Redesigning a nanobody against a bacterial cofactor biosynthesis protein

The target was a bacterial dinitrogenase iron-molybdenum cofactor biosynthesis domain-containing protein: MNPLIAVTSQNRKTVTSHAGLCRKFWLYPIENGMPGERRLVELAKDESFRATPGGLPAALTGITAFISQGMGQGMLMRLQRMGVQGWITAEADPDAAVQAFLRGEASAQPEEHGPEQDHDHEDEDED

The starting binder was a nanobody, numbered here sequentially along its chain: EVQLLESGGGLVQAGDSLRLSCAASGRTYSILMMGWFRQAPGKEREFVAAINFVFRSTYYADSVKGRFTISRDNAKNTVYLQMNSLKPEDTAIYYCAASGSAKLGPPSSESDYDYWGQGTQVTVSS

Folding the sequences together gives this model.
């Protein structure tokens, strides 16, 4: 019933700059209009956004908002199809990002060629 | 660069129902909230209803509570205003509005919204 907000945080300290490669998230329940106690979740290796086309990774079930310092238009549209609102923060601190979001600050613009652009480098760049 | 297009206005009699639609296009992923305002002749534009996509909450002006219902269709980027038990006092131009902000509390100020439609006329005759 309470809204749930995800914030990308691969290093668990700061908001991640590219949402598509992130596997660790702070989840903030919103209780009585205020952020509740956050919890860390991590995607299973086979539960990445790439591995769940057309869906939301299971660890993020129930979120209504998804916050990162950067994501592409494709990620934003994917989230929207799932009923999830993406929002791009200028804040480096996850708690501050959630507060700015709830305060009504405007999202930054998506990247034209976001970090989750397809495929290319994995085939070659094992070294 | 969100565009909003209202439809569904018209002339009806007191007691009738009418459903307004607002279709969003452009960068619709940036919309976190949508609402309806109305402006009667000789009056200031006033809040009618809103839906917050993040909190999954709805808000209504006291004058329309119990008669109007706001809802959304994510698949079509469309918000609806179902208006039942219409009264002559509901006669107005109805404007759709959208915001890229997730404001806490009732989003009843025009300054809470970034994008506006052109309006659709609703006329309720006695």
């Amino acid at each position: 019933m309470n809204p749930l907000i995800a914030v990308t945080s691969q290093n668990r300290k700061t908001v991640t700059s590219h949402a598509g490669l992130c596997r660790k998230f702070w989840l903030y329940p919103i209780e009585n209009g205020m952020p509740g106690e956050r919890r860390l979740v991590e995607l299973a290796k086979d539960e990445s956004f790439r591995a769940t086309p057309g869906g939301l990774p299971a660890a993020l079930t129930g979120i209504t908002a998804f916050i990162s310092q950067g994501m592409g238009q494709g990620m934003l549209m994917r989230l929207q199809r799932m009923g999830v609102q993406g929002w791009i923060t200028a804040e480096a601190d996850p708690d501050a990002a959630v507060q700015a979001f709830l305060r009504g600050e405007a999202s930054a613009q998506p990247e034209e060629h976001g970090p989750e652009q397809d495929h290319d480098h994995e085939d070659e760049d094992e070294d | 660069e969100v565009q909003l297009l209202e439809s569904g206005g018209g002339l009806v009699q007191a007691g009738d129902s009418l459903r307004l639609s607002c279709a969003a296009s452009g960068r619709t992923y940036s919309i976190l909230m949508m609402g309806w305002f109305r402006q009667a002749p000789g009056k200031e534009r006033e809040f009618v209803a809103a839906i917050n996509f993040v909190f999954r909450s709805t808000y209504y002006a006291d004058s329309v509570k119990g008669r109007f219902t706001i809802s959304r269709d994510n698949a079509k980027n469309t918000v609806y205003l179902q208006m039942n038990s219409l009264k002559p006092e509901d006669t107005a131009i109805y404007y759709c509005a959208a915001s890229g902000s997730a404001k806490l509390g009732p989003p009843s100020s025009e300054s809470d919204y970034d994008y506006w439609g052109q309006g659709t006329q609703v006329t309720v005759s006695s």

The target site spanned a helical stretch from Gln73 to Met82, strand residue Gln85, a second helix carrying Phe101 and Leu102, and nearby loops. Every structure and outcome here reflects a model's prediction, with nothing measured in a lab. Each design mutated the best nanobody so far, called the parent.

The first design combined p.Arg27Ser, p.Thr28Ala and p.Val54Leu. In CDR1, Arg27 and Thr28 had hydrogen-bonded to the target's Gln109 and Gln80, respectively, while Val54 in CDR2 lay against its Gln85 and Phe101. Predicted affinity decreased sharply, and no reliable pose emerged. Lost hydrogen bonds or crowding by leucine could have been responsible.

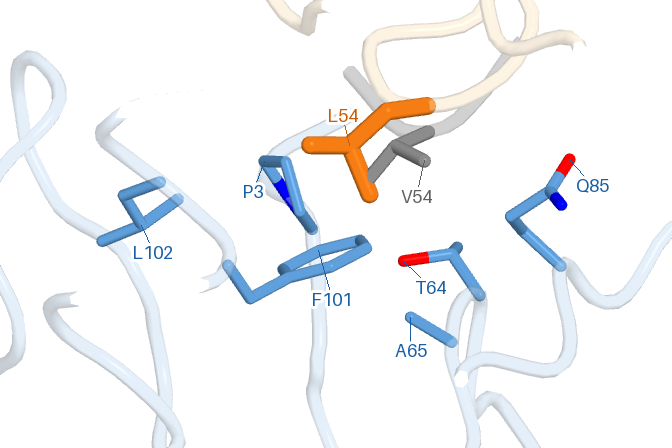
The p.Val54Leu mutation, old side chain in gray and new in orange, with the target's Thr64, Gln85 and Phe101 in blue. Throughout, dashed lines are the polar contacts of just the one model drawn; the discussion ignores those that don't recur across predictions.

Next came p.Arg27Lys and p.Thr28Val, at the same hydrogen-bonding positions, with p.Gly100Phe at a CDR3 residue lacking steady target contact. This design was predicted to bind far more weakly, and its placement was uncertain. Valine mimics threonine's shape without its hydroxyl, one possible cost among several.

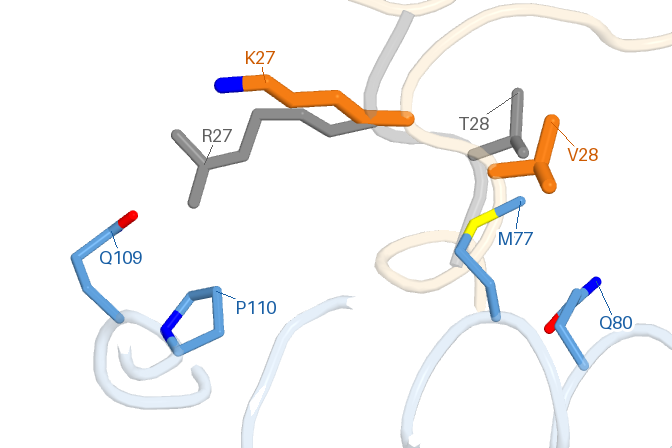
The p.Thr28Val and p.Arg27Lys mutations with the target's Gln80 and Gln109.

The third design carried p.Ile31Leu, p.Leu32Asn and p.Phe55Lys. Ile31 had grazed the target's Gln85, Leu32 had met its Gln85 and Phe101, and Phe55 had covered its Pro3, Ile30 and Leu102. The predicted effect was strongly negative, with no dependable pose. Polar side chains may have suited this largely greasy surface poorly.

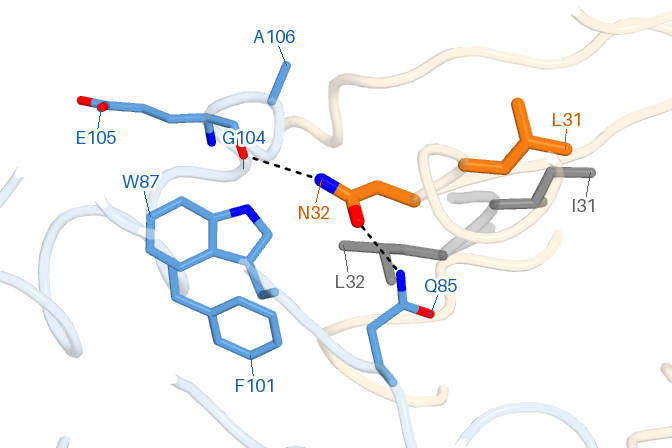
The p.Leu32Asn and p.Ile31Leu mutations with the target's Gln85 and Phe101.

Another design joined p.Tyr29Phe to p.Ile31Leu and p.Phe55Ile, revisiting those two positions. Tyr29 had rested against the target's Gln73, Leu76, Met77 and Pro110. Predicted affinity fell steeply, and the model could not settle on a pose. These were fairly conservative swaps, and the contacts did not reveal which mattered.

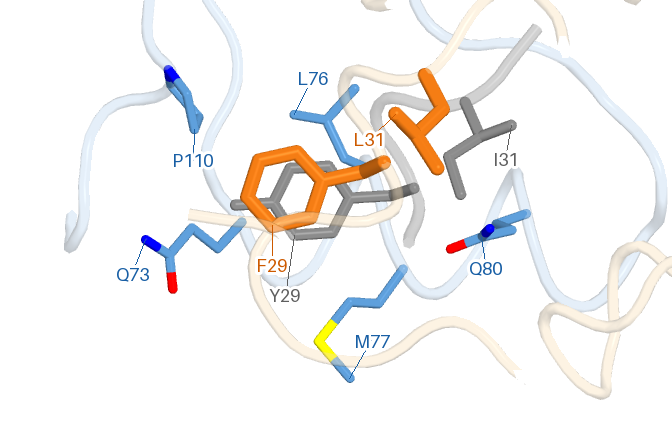
The p.Tyr29Phe and p.Ile31Leu mutations with the target's Gln73, Leu76 and Met77.

The fifth design introduced p.Thr28Ile, p.Tyr29Ile and p.Gly100Tyr, changing the partner of the target's Gln80, the ring beside its helix, and the noncontacting glycine. It was predicted to bind much more weakly, without a trustworthy pose. Isoleucine offers neither a hydroxyl nor a flat ring, which may have loosened CDR1's hold.

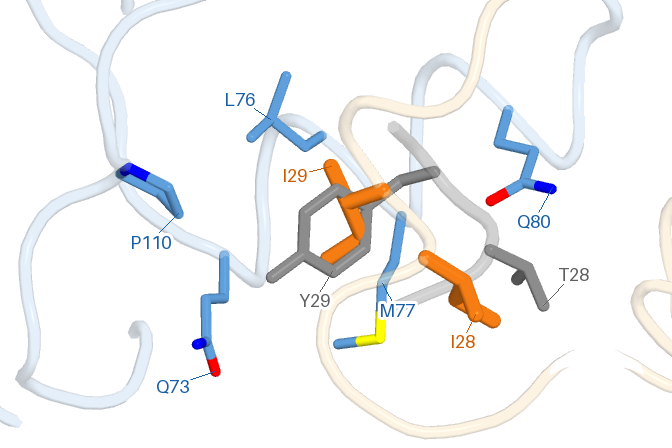
The p.Tyr29Ile and p.Thr28Ile mutations with the target's Leu76, Met77 and Gln80.

Then p.Arg56Thr was tried alone. This CDR2 arginine had leaned on the target's Thr64 and hydrogen-bonded to its Gly83 backbone. The predicted effect was large and negative, and the pose was unresolved. Threonine probably lacked the reach to replace arginine.

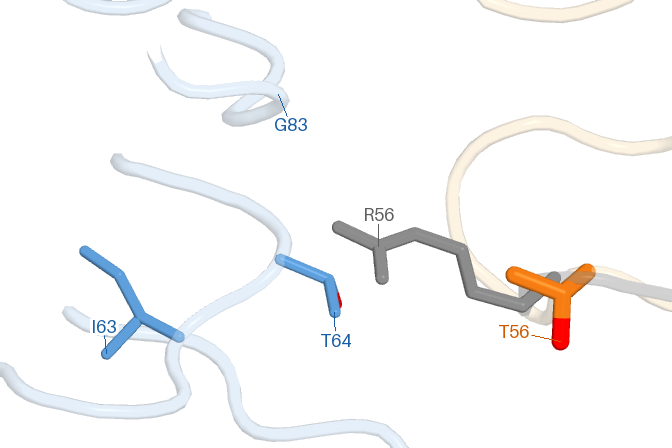
The p.Arg56Thr mutation with the target's Ile63, Thr64 and Gly83.

The single mutation p.Tyr29Pro replaced the ring lying against the target's Gln73, Leu76 and Met77. Predicted affinity decreased greatly, again with no convincing pose. Proline removes the aromatic surface and constrains the backbone, and either could have disturbed CDR1.

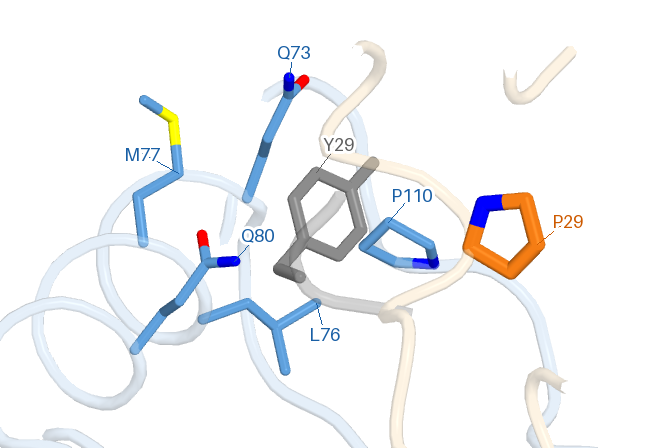
The p.Tyr29Pro variant laid onto the parent's pose, with the target's Gln73, Leu76 and Met77.

In CDR3, p.Ala102Leu enlarged a residue that had touched the target's Phe101. This design was predicted to bind far more tightly and became the parent. The leucine reached both Phe101 and Leu102 of the target, probably burying more hydrophobic surface. That apparently outweighed the nanobody's Leu32 losing touch with target Phe101, and its Phe55 with target Ile30.

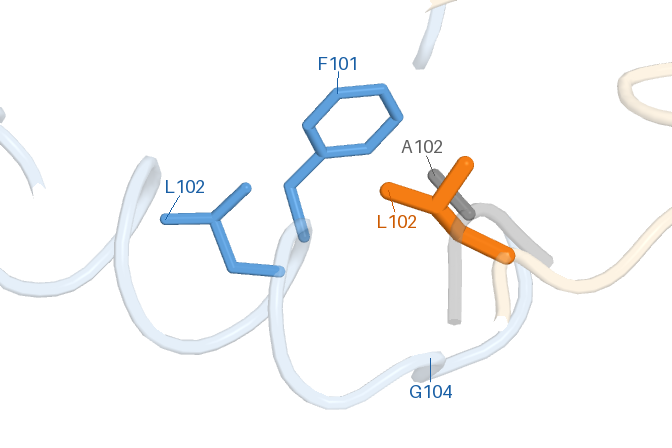
The p.Ala102Leu mutation with the target's Phe101, Leu102 and Gly104.

The ninth design combined p.Phe53Asp, p.Arg56Asn and p.Leu102Ala. Phe53 had lain against the target's Gln85, Arg56 against its Thr64 and Gly83, and the new leucine against its second helix. Predicted affinity dropped heavily, leaving no credible pose. Undoing the leucine and shortening Arg56 were both plausible causes, given the earlier single mutations.

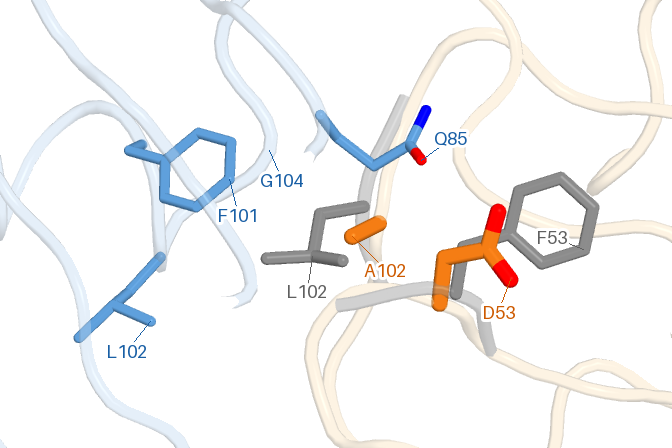
The p.Leu102Ala and p.Phe53Asp mutations laid onto the parent's pose, with the target's Gln85, Phe101 and Leu102.

The following design brought p.Leu32Ala, p.Met34Thr and p.Phe55Leu. Leu32 had contacted the target's Gln85 and Phe55 its Pro3 and Leu102, while Met34 had no steady partner. The predicted effect was positive, and all three were carried forward. Ala32 and Leu55 only brushed the target, and Thr34 stayed clear. Tyr29 gained contact with target Gln80 and a backbone hydrogen bond to target Gln85, while Phe53 eased off that Gln85 and Arg56 lost its hydrogen bond. Smaller side chains may have let CDR1 settle closer, though none could be credited individually.

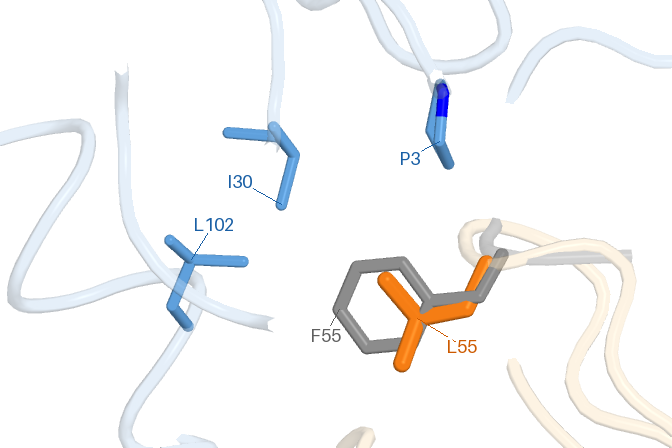
The p.Phe55Leu mutation with the target's Pro3, Ile30 and Leu102.

Next were p.Arg27Leu, p.Phe53Leu and p.Val54Trp. Arg27 had bonded to the target's Gln109, Phe53 had skimmed its Thr64 and Gln85, and Val54 had sat against its Gln85 and Phe101. The design was predicted to bind much more weakly and could not be placed reliably. Tryptophan may have been too bulky, and leucine could not replace arginine's hydrogen bond.

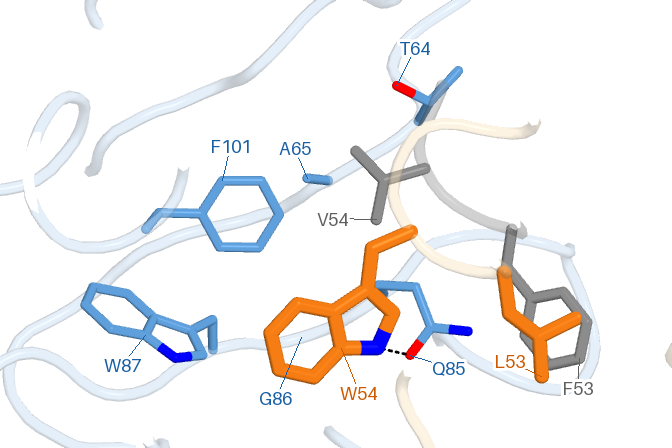
The p.Val54Trp and p.Phe53Leu mutations with the target's Thr64, Gln85 and Phe101.

The twelfth design used p.Val54Ile, p.Ser101Phe and p.Leu102Phe. The valine and leucine had both touched the target's Phe101, and Ser101 had hydrogen-bonded to its Gly104 backbone. Predicted affinity decreased substantially. Ile54 and Phe102 kept their predecessors' partners, and the ring at 101 spread over the target's Gly104, Glu105 and Ala106 without the hydrogen bond. Elsewhere, Ser30 gained a backbone bond to target Gln85, but Thr28 lost a bond to target Gln80 and Leu104 left target Leu102. The added bulk may have shifted the fit.

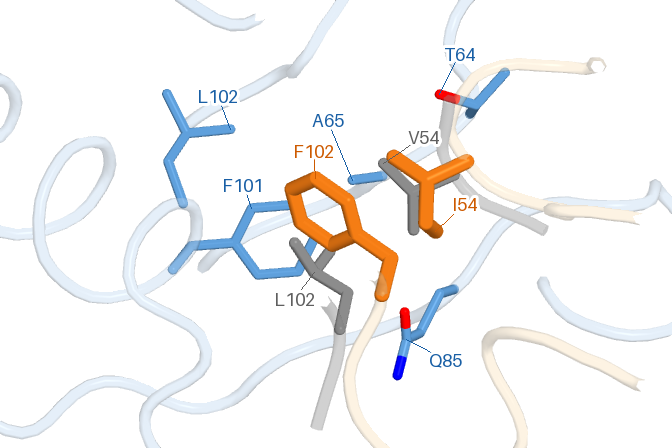
The p.Val54Ile and p.Leu102Phe mutations with the target's Gln85, Phe101 and Leu102.

Then came p.Arg27Gln, p.Phe53Ile and p.Leu55Glu, changing the partner of the target's Gln109 and light contacts near its Gln85 and Pro3. The predicted effect was negative. Gln27 approached Gln109 without bonding, Ile53 remained peripheral, and Glu55 grazed the target's Met1 and Pro3. Neighboring contacts reshuffled, with framework Asn74 leaving target Gly83. The missing bond and a charge beside nonpolar residues were plausible costs.

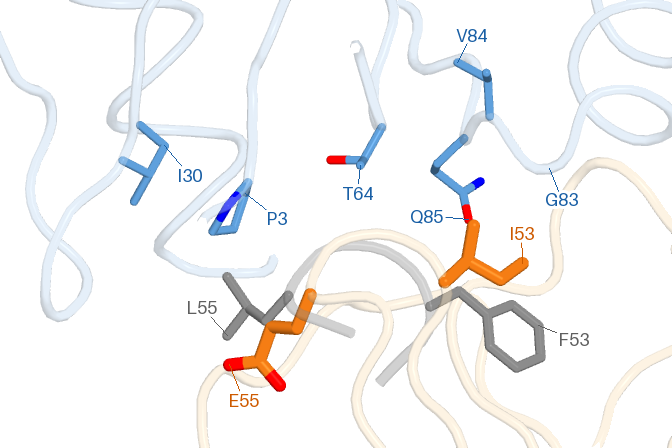
The p.Phe53Ile and p.Leu55Glu mutations with the target's Pro3, Ile30, Thr64 and Gln85.

The fourteenth design made p.Met33Ser, p.Gly100Val and p.Ser101Arg. Of the old residues, only Ser101 had steadily engaged the target, at Gly104. Predicted affinity increased, making this the parent. Arg101 lay against that glycine without the hydrogen bond, while Ser33 and Val100 made no lasting contact. The contacts did not explain the gain, though arginine might have complemented the target's acidic tail.

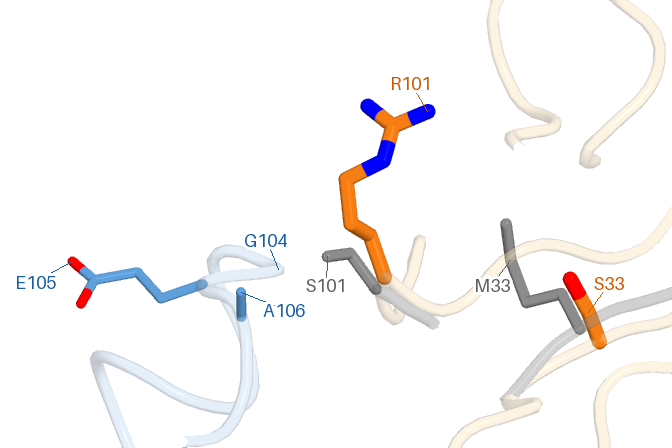
The p.Ser101Arg and p.Met33Ser mutations with the target's Gly104, Glu105 and Ala106.

Another design carried p.Tyr29His, p.Ala32Tyr and p.Phe53Ser. Tyr29 had lain along the target's Gln73, Leu76 and Met77, Ala32 had brushed its Gln85, and Phe53 had no steady contact. It was predicted to bind far more weakly. His29 hydrogen-bonded to the target's Gln73, Ser53 bonded to its Gln85, and Tyr32 met its Gln85 and Phe101. However, Arg27 lost target Gln109 and Arg101 lost target Gly104, suggesting that the new contacts came at the expense of the wider fit.

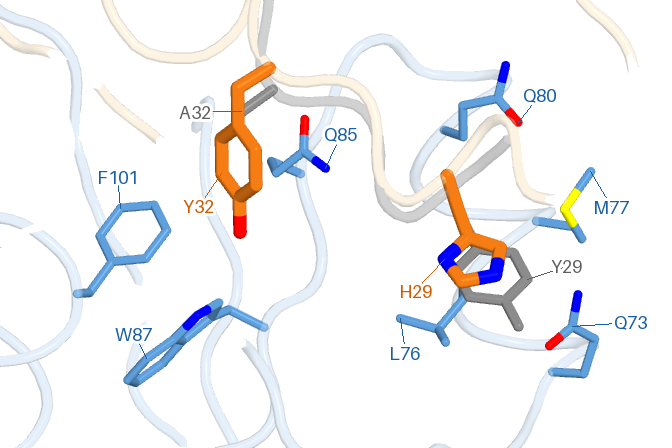
The p.Tyr29His and p.Ala32Tyr mutations with the target's Gln73, Met77, Gln85 and Phe101.

The fourteenth design was the best overall, with a confidently modelled interface and far higher predicted affinity than the start. It retained p.Leu32Ala, p.Met33Ser, p.Met34Thr, p.Phe55Leu, p.Gly100Val, p.Ser101Arg and p.Ala102Leu: EVQLLESGGGLVQAGDSLRLSCAASGRTYSIASTGWFRQAPGKEREFVAAINFVLRSTYYADSVKGRFTISRDNAKNTVYLQMNSLKPEDTAIYYCAASVRLKLGPPSSESDYDYWGQGTQVTVSS

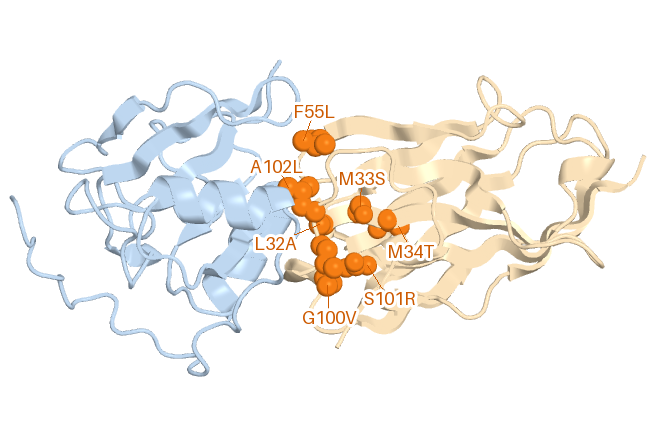
The final complex, target in pale blue and nanobody in pale orange, with side chains that differ from the start as orange spheres.

For this target, the predictions favored hydrophobic cover of its Phe101 and Leu102, supplied by the nanobody's Val54, Leu102 and Leu104, with leucine at 102 the only gain traced to a single mutation. They also favored Tyr29 along the target's helix and a long Arg56 beside its Thr64 and Gly83. Hydrogen bonds from Arg27 to target Gln109, and from Thr28 and framework Asn77 to target Gln80, completed the modelled interface.

The clearest things to avoid were proline at binder position 29 and threonine at 56. On weaker evidence, from combined mutations, the predictions also disfavored replacing Arg27 or Thr28, enlarging Val54, charging position 55, and placing aromatic rings at 32 or 100 through 102.